The binder covers a surface of the acyl carrier protein from Corynebacterium massiliense that centres on one helix, where exposed hydrophobic side chains lie among charged and polar ones, and extends to neighbouring residues. It is a 75-residue minibinder that meets this surface mainly through its second and third helices.

Target sequence: MSNDLEAQLKAHFNSDAAPADAPGNEPESTFAEVVQLVSKATGVSADDIERESSLEDLGATSLALIELTVRMEQEFGVRFEEKTAAGFTTVGEVVDYVDARRKQNQSAQS

Starting binder: SEEVEEAFEKIADKEAEEFLEKLSDKKIRKQFKKIFKTFKKLIKKLAREAPGGMSLSERMRYFQIFLPIFLAMAQ

Here is the predicted structure of the unmutated complex.
């Protein structure tokens, strides 16, 4: 009897409650926000910025890259210390980094 | 606030002067002085535009951490 209930609970947790039609996923929200900041720092239209977009090709180099980094730290409450030295190549890398840090901050918030 | 901006300017100028005293070439010193001035202006702009404001310690953090990177990138 308890094994049957456990199987039903496992089926609910393992079922495709997948985000196929789940709006409001954190990565999509972070993407939109990062794209706005990238657009502001580079002058490129947000509509022309995709995850695979190269930061260098968008013009996010030198001062623009530093400005973008500082704005993202202030806006999202995250730290780029490890990645600012190594650099980012694409917008998607920035989005993923920011999203991971936001999740960490939400968990350890004090 | 105006007091925080003034403090940042003073400390940043002092650190820039100490760095510049180590450079012997007058042309290089003048070029680096321009670079320091530009970077200082960037931090001030970002501090004014920060959504929650930017404290003195945050302004100095950004100045001290990113200045070497900016100098390397601006070459």
């Amino acid at each position: 009897m308890s094994n049957d209930l456990e199987a039903q609970l496992k089926a609910h947790f393992n079922s495709d409650a997948a985000p196929a039609d789940a709006p409001g996923n954190e990565p999509e929200s972070t993407f939109a926000e990062v794209v706005q900041l990238v657009s502001k720092a580079t002058g490129v239209s947000a509509d022309d910025i995709e995850r695979e977009s190269s930061l260098e090709d968008l013009g996010a180099t030198s001062l623009a890259l530093i400005e973008l980094t500082v704005r993202m730290e202030q806006e999202f409450g995250v730290r780029f210390e490890e990645k600012t030295a190594a650099g980012f190549t694409t917008v998607g890398e920035v989005v993923d980094y920011v999203d991971a840090r936001r999740k960490q901050n939400q968990s350890a918030q004090s | 606030s105006e007091e925080v901006e003034e403090a940042f300017e003073k400390i940043a100028d002092k650190e820039a002067e100490e760095f510049l005293e180590k450079l012997s070439d007058k042309k290089i010193r003048k070029q680096f002085k321009k670079i320091f001035k530009t970077f200082k202006k960037l931090i001030k702009k970002l501090a004014r535009e920060a959504p929650g404001g930017m404290s003195l310690s945050e302004r100095m953090r950004y100045f001290q951490i990113f200045l070497p990177i900016f100098l390397a990138m601006a070459q």

Nothing here was measured in a lab: structures and outcomes alike are computed. Each step mutates the template, meaning the best binder so far, and is judged against it.

## Step 1: L42→T

Binder L42, in helix 2, only grazes target L63, I66 and E67. What happens to binding when the binder carries L42→T?

Prediction: Binding probably deteriorates.

The variant has no reliable pose, and the light original contacts explain little. Threonine is smaller, more polar and less suited to a helix, so it may support this face less well.

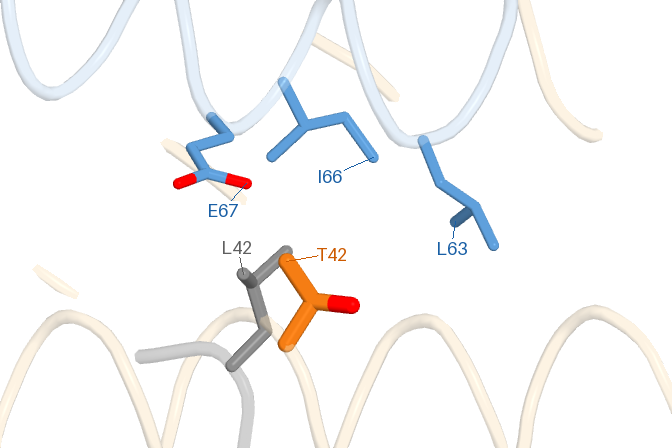
L42→T beside target L63, I66 and E67, with the old side chain gray, the new one orange and target residues blue. Dashes in these pictures mark polar contacts in a single prediction; the discussion ignores those that don't recur across predictions.

## Step 2: L46→A + Y62→F

Binder L46, in helix 2, rests against target E67, V70 and R71. Binder Y62, in helix 3, packs against target V70 and E73 and hydrogen-bonds to E73 and Q74. Would L46→A + Y62→F count as affinity maturation?

Prediction: No, it is expected to erode affinity severely.

No dependable pose emerges. Alanine removes most of a packing side chain and phenylalanine removes a hydrogen-bonding hydroxyl. Either loss could be responsible.

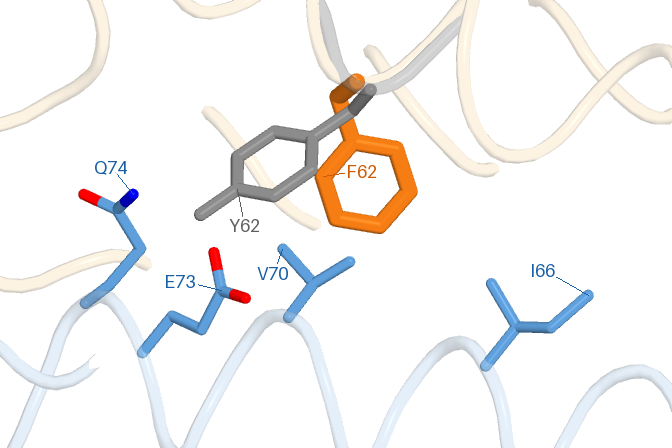
Y62→F, overlaid on the template's pose, with target I66, V70, E73 and Q74.

## Step 3: L46→D + P51→H

Binder L46 covers target E67, V70 and R71, while P51, in a binder loop, just brushes target Q74 and E75. Does L46→D + P51→H weaken or strengthen binding?

Prediction: It should weaken binding greatly.

The complex cannot be placed with confidence. Aspartate would bring a negative charge against hydrophobic V70 and acidic E67 on the target, a plausible cause, though losing proline may also alter the loop.

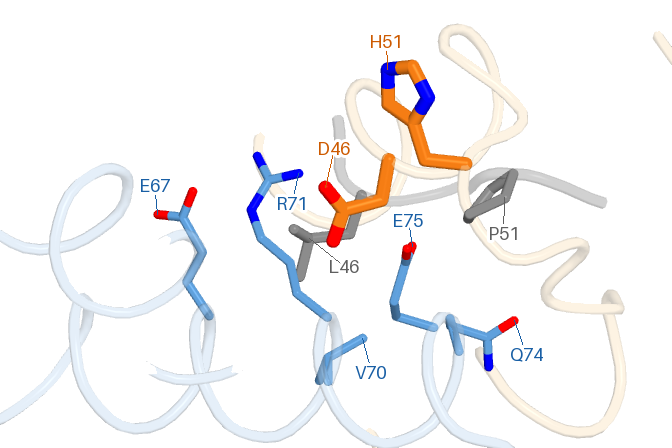
L46→D + P51→H, overlaid on the template's pose, with target E67, V70, R71, Q74 and E75.

## Step 4: L46→F + M54→Y

Binder L46 sits on target E67, V70 and R71, and binder loop residue M54 leans on target Q74. In what direction, if any, would L46→F + M54→Y move binding?

Prediction: Downward, by a clear margin.

The pose is again uncertain. Phenylalanine keeps position 46 hydrophobic, but rigid rings may fit poorly where leucine and methionine lay. The two effects cannot be separated.

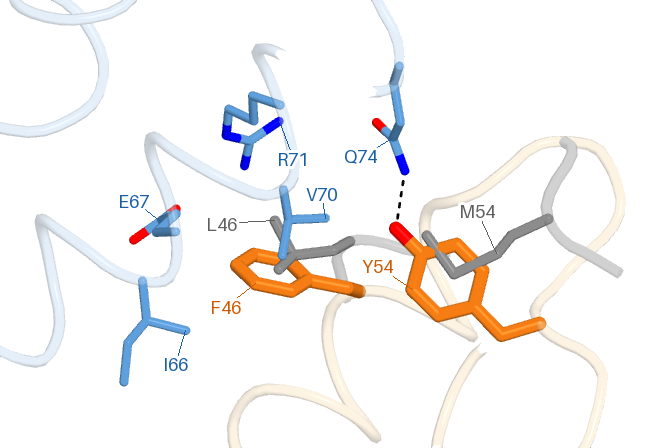
L46→F + M54→Y near target I66, E67, V70, R71 and Q74.

## Step 5: E49→M

Binder E49, in helix 2, forms a salt bridge with target R71. Does E49→M weaken the interaction?

Prediction: Yes, the modelled interaction weakens.

No trustworthy pose remains. Methionine is long enough to reach but has no charge to pair with arginine. As this is a single mutation, it suggests that the salt bridge helps hold helix 2 in place.

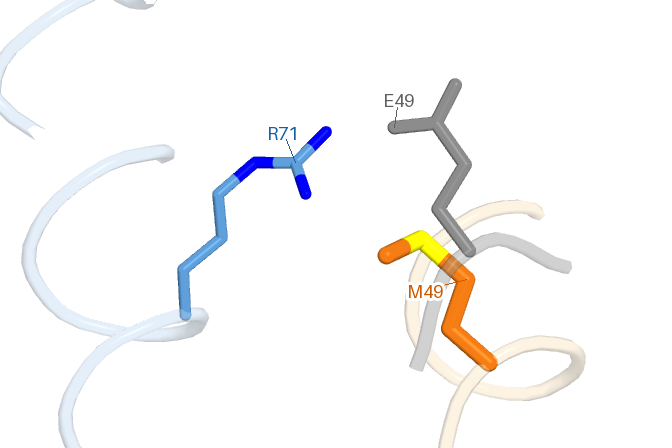
E49→M beside target R71.

## Step 6: I35→E + I43→M

Binder I35 and I43 both lie in helix 2, and neither has a steady contact with the target. Is I35→E + I43→M worth making?

Prediction: Probably, yes. A gain in binding is predicted, and this variant becomes the template.

Binder E35 hydrogen-bonds to target S62, while M43 still has no steady contact. The pose also shifts. Binder R61 gains a hydrogen bond to the target's F80 backbone, and binder I65 and I69 settle against target I66 and S62, respectively. In exchange, binder K45 loses its salt bridge to target E67, and binder M54 and Y62 let go of target Q74.

The new hydrogen bond to S62 may anchor this arrangement, but M43 could contribute through the binder's own packing.

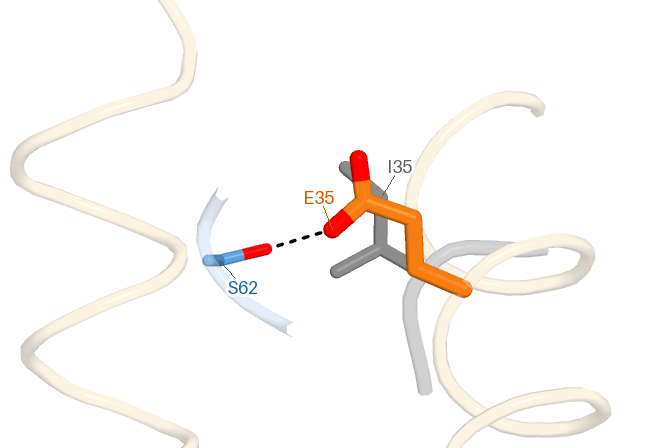
I35→E beside target S62, with the earlier binder overlaid on the variant's pose.

## Step 7: K45→M + P68→A

Binder K45, in helix 2, now sits close to target R71, which is also positive. Binder P68, in helix 3, lightly touches target E82 and A86. How does binding respond to K45→M + P68→A?

Prediction: Binding probably improves greatly, and both mutations join the template.

Binder M45 only skims target R71, A68 keeps the same faint contacts, and binder A72 now packs against target A86. With so little new contact, the gain may come from removing strain: methionine ends a charge repulsion, and alanine restores a backbone hydrogen-bond donor that proline denies a helix. Neither is tested alone.

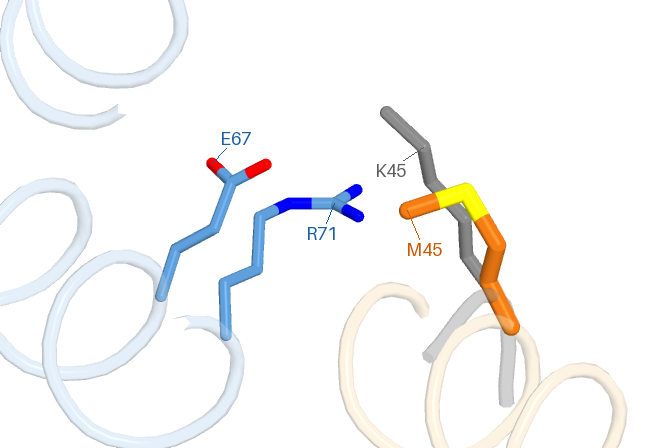
K45→M near target E67 and R71.

## Step 8: R61→K + F70→Y

Binder R61, in helix 3, forms a salt bridge with target E73, hydrogen-bonds to the F80 backbone and lies against R79 despite their like charges. Binder F70, in the same helix, packs on target S62. Would R61→K + F70→Y mature affinity?

Prediction: No, predicted affinity falls sharply.

Binder K61 keeps the salt bridge and hydrogen bond but no longer packs on target R79, and Y70 hardly reaches target S62. Nearby contacts reshuffle: binder F39 and F66 gain target L63, while binder Y62 loses target I66. Arginine's flat guanidinium group may offer packing that lysine cannot, or tyrosine's hydroxyl may disturb the fit.

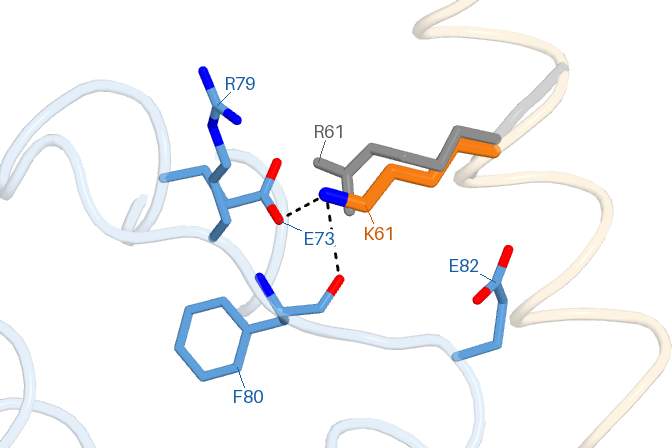
R61→K with target E73, R79, F80 and E82, the template overlaid on the variant's pose.

## Step 9: I65→V + F66→Q

In binder helix 3, I65 contacts target I66, T69 and E82, and F66 contacts target S62 and I66. Does I65→V + F66→Q strengthen binding or weaken it?

Prediction: It is expected to weaken binding considerably.

The variant finds no convincing pose. Valine is shorter than isoleucine, and glutamine replaces an aromatic ring with a polar amide. Together they probably strip hydrophobic cover from target I66.

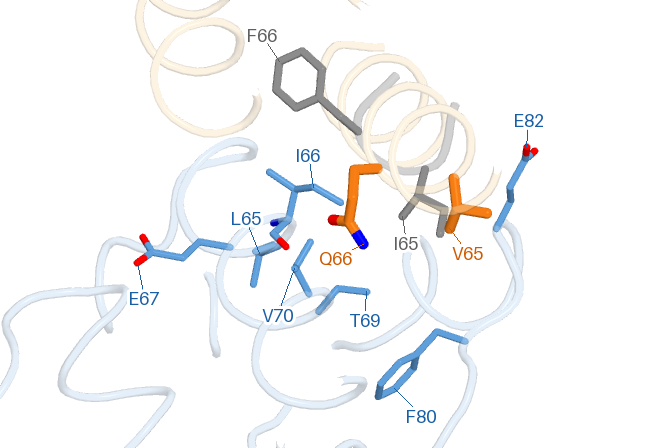
I65→V + F66→Q, overlaid on the template's pose, with target residues including L65, I66, T69 and E82.

## Step 10: F66→W

Binder F66 lays its ring against target S62 and I66. Which way, if at all, would F66→W move binding?

Prediction: Upward, and W66 is carried into the template.

Tryptophan keeps both contacts, adds packing on target L63 and hydrogen-bonds to target S62. Binder F39 also reaches target L63. The gain belongs to this one mutation, probably because the indole offers a broad hydrophobic face and an NH donor where the target has a serine beside nonpolar residues.

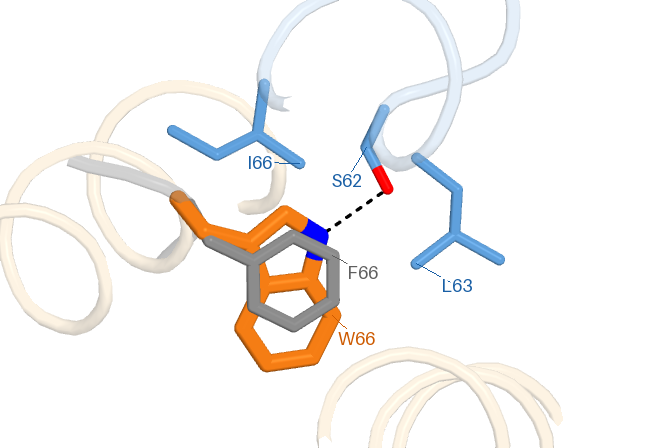
F66→W with target S62, L63 and I66.

## Step 11: R61→E + M73→H

Binder R61 engages target E73, R79 and the F80 backbone. Binder M73, further along helix 3, packs against target T61 and S62. Does R61→E + M73→H weaken the interaction?

Prediction: Yes, the modelled interaction is much weaker.

Binder E61 forms a salt bridge with target R79 but gives up the links to E73 and F80. Binder H73 loses methionine's packing and merely grazes target E56. One new charge pair apparently cannot repay these losses, though each mutation's share is unknown.

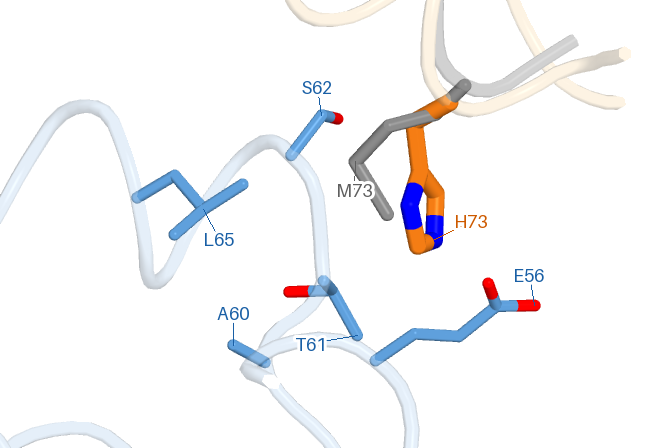
M73→H near target E56, A60, T61, S62 and L65.

## Step 12: L46→F + E49→L

Binder L46 still packs against target E67, V70 and R71, and binder E49 still pairs with R71. Is L46→F + E49→L worth a try?

Prediction: Probably not; binding is predicted to fall steeply.

No reliable pose is found. Leucine cannot form the salt bridge, echoing step 5, and phenylalanine may crowd position 46, as suspected in step 4.

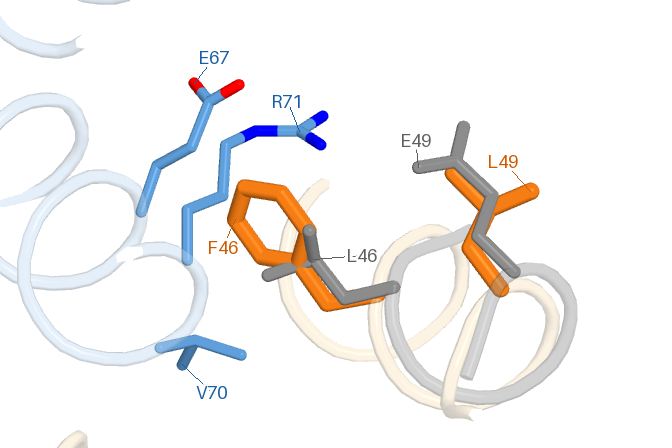
L46→F + E49→L, overlaid on the template's pose, with target E67, V70 and R71.

## Step 13: E49→M + Y62→T

Binder E49 pairs with target R71. Binder Y62 spans target I66, V70 and E73 and hydrogen-bonds to E73. What becomes of binding with E49→M + Y62→T?

Prediction: Binding probably deteriorates badly.

The pose is unresolved. E49→M was already unfavorable alone in the starting binder. Threonine has a hydroxyl, but is probably too short to reproduce either tyrosine's hydrogen bond or its packing.

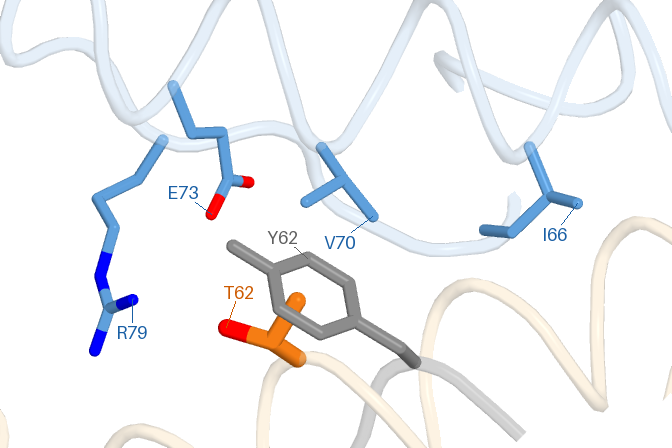
Y62→T, overlaid on the template's pose, with target I66, V70, E73 and R79.

## Step 14: I65→L + F70→L

Binder I65 packs against target I66 and E82, and binder F70 against target S62. Would I65→L + F70→L be an affinity-maturing change?

Prediction: No, it is expected to erode affinity.

Binder L65 keeps target E82 but loses I66, while binder L70 still meets target S62. Binder I69 picks up target I66, and binder E35 loses its packing on target L63. Both positions stay hydrophobic, so side-chain shape seems to matter at one or both.

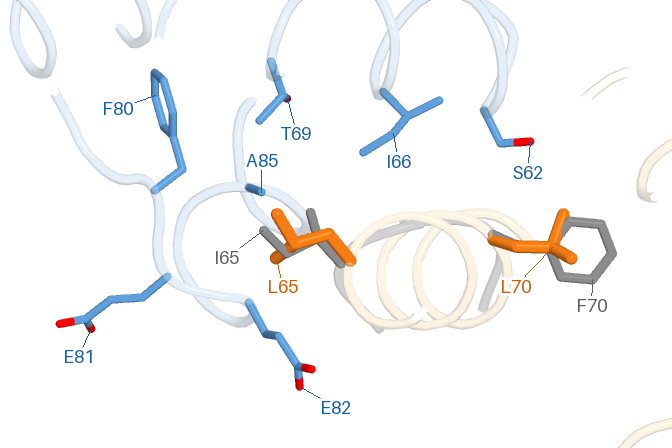
I65→L + F70→L with target residues including S62, I66, T69 and E82.

## Step 15: Q64→L

Binder Q64, in helix 3, makes only glancing contact with target E82. Does Q64→L weaken or strengthen binding?

Prediction: Neither; predicted binding holds about steady, and the template keeps Q64.

Leucine touches target E82 just as lightly. At this edge of the interface, a hydrophobic side chain seems to find little to bury.

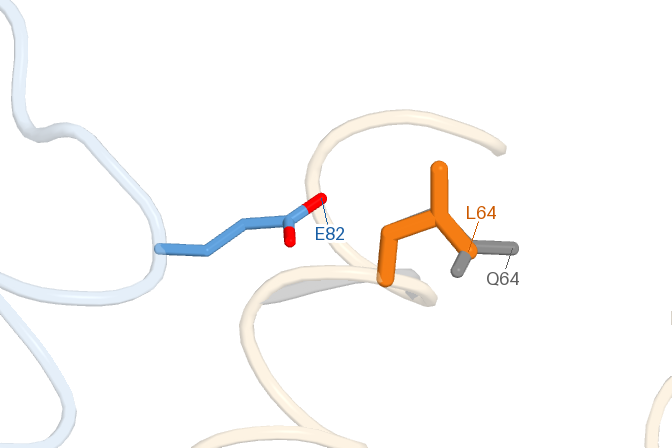
Q64→L beside target E82.

## Step 16: I65→G + A68→M

Binder I65 rests on target I66 and E82, while binder A68 brushes target E82 and A86. In what direction, if any, would I65→G + A68→M move binding?

Prediction: Steeply downward.

No pose can be trusted. Glycine removes the packing side chain and tends to loosen helices, while methionine may be too bulky for position 68. Either could contribute.

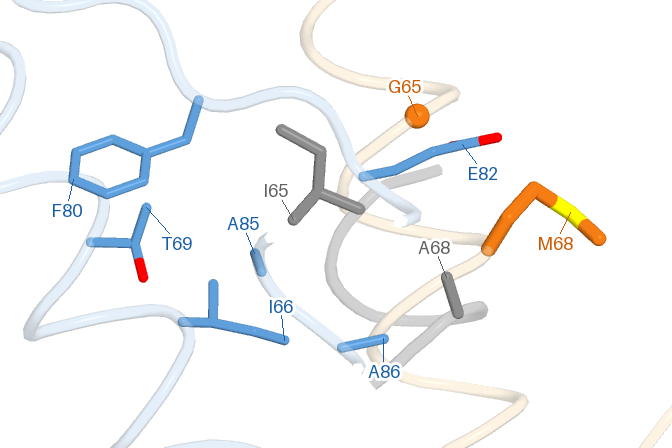
I65→G + A68→M near target I66, T69, F80, E82, A85 and A86.

## What this target wants from a binder

The best design is the template from step 10, carrying I35→E + I43→M + K45→M + F66→W + P68→A. Its modelled interface is confident, and it is predicted to bind far better than the starting binder.

Final binder: SEEVEEAFEKIADKEAEEFLEKLSDKKIRKQFKKEFKTFKKLMKMLAREAPGGMSLSERMRYFQIWLAIFLAMAQ

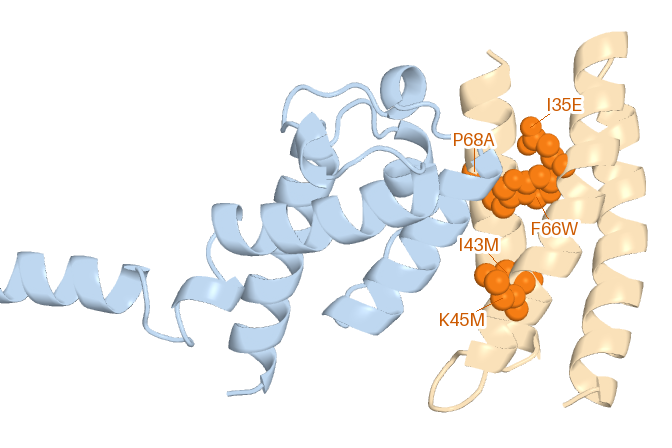
The final complex, with the target pale blue, the binder pale orange and side chains that differ from the start as orange spheres.

The predictions favor well-fitted hydrophobic cover over target L63, I66 and V70. Binder F39, L42, L46, Y62, I65 and W66 line this stretch, with tryptophan preferred to phenylalanine at 66. Binder I69, F70, A72 and M73 extend the contact across target T61, S62, L65, A85 and A86.

Around that core, they favor matched polar partners: binder E49 for target R71, binder R61 and Y62 for target E73, R61 again for the target's F80 backbone, and binder E35 and W66 for target S62. An uncharged residue at binder position 45 and alanine at 68 are favored as a pair, while position 64 accepts glutamine or leucine.

The predictions argue against removing the charge at binder position 49 or putting threonine at 42. Every variant altering binder L46, R61, Y62, I65, F70 or M73 also fares worse, even with conservative replacements, although these mutations always come in pairs and their individual costs remain uncertain.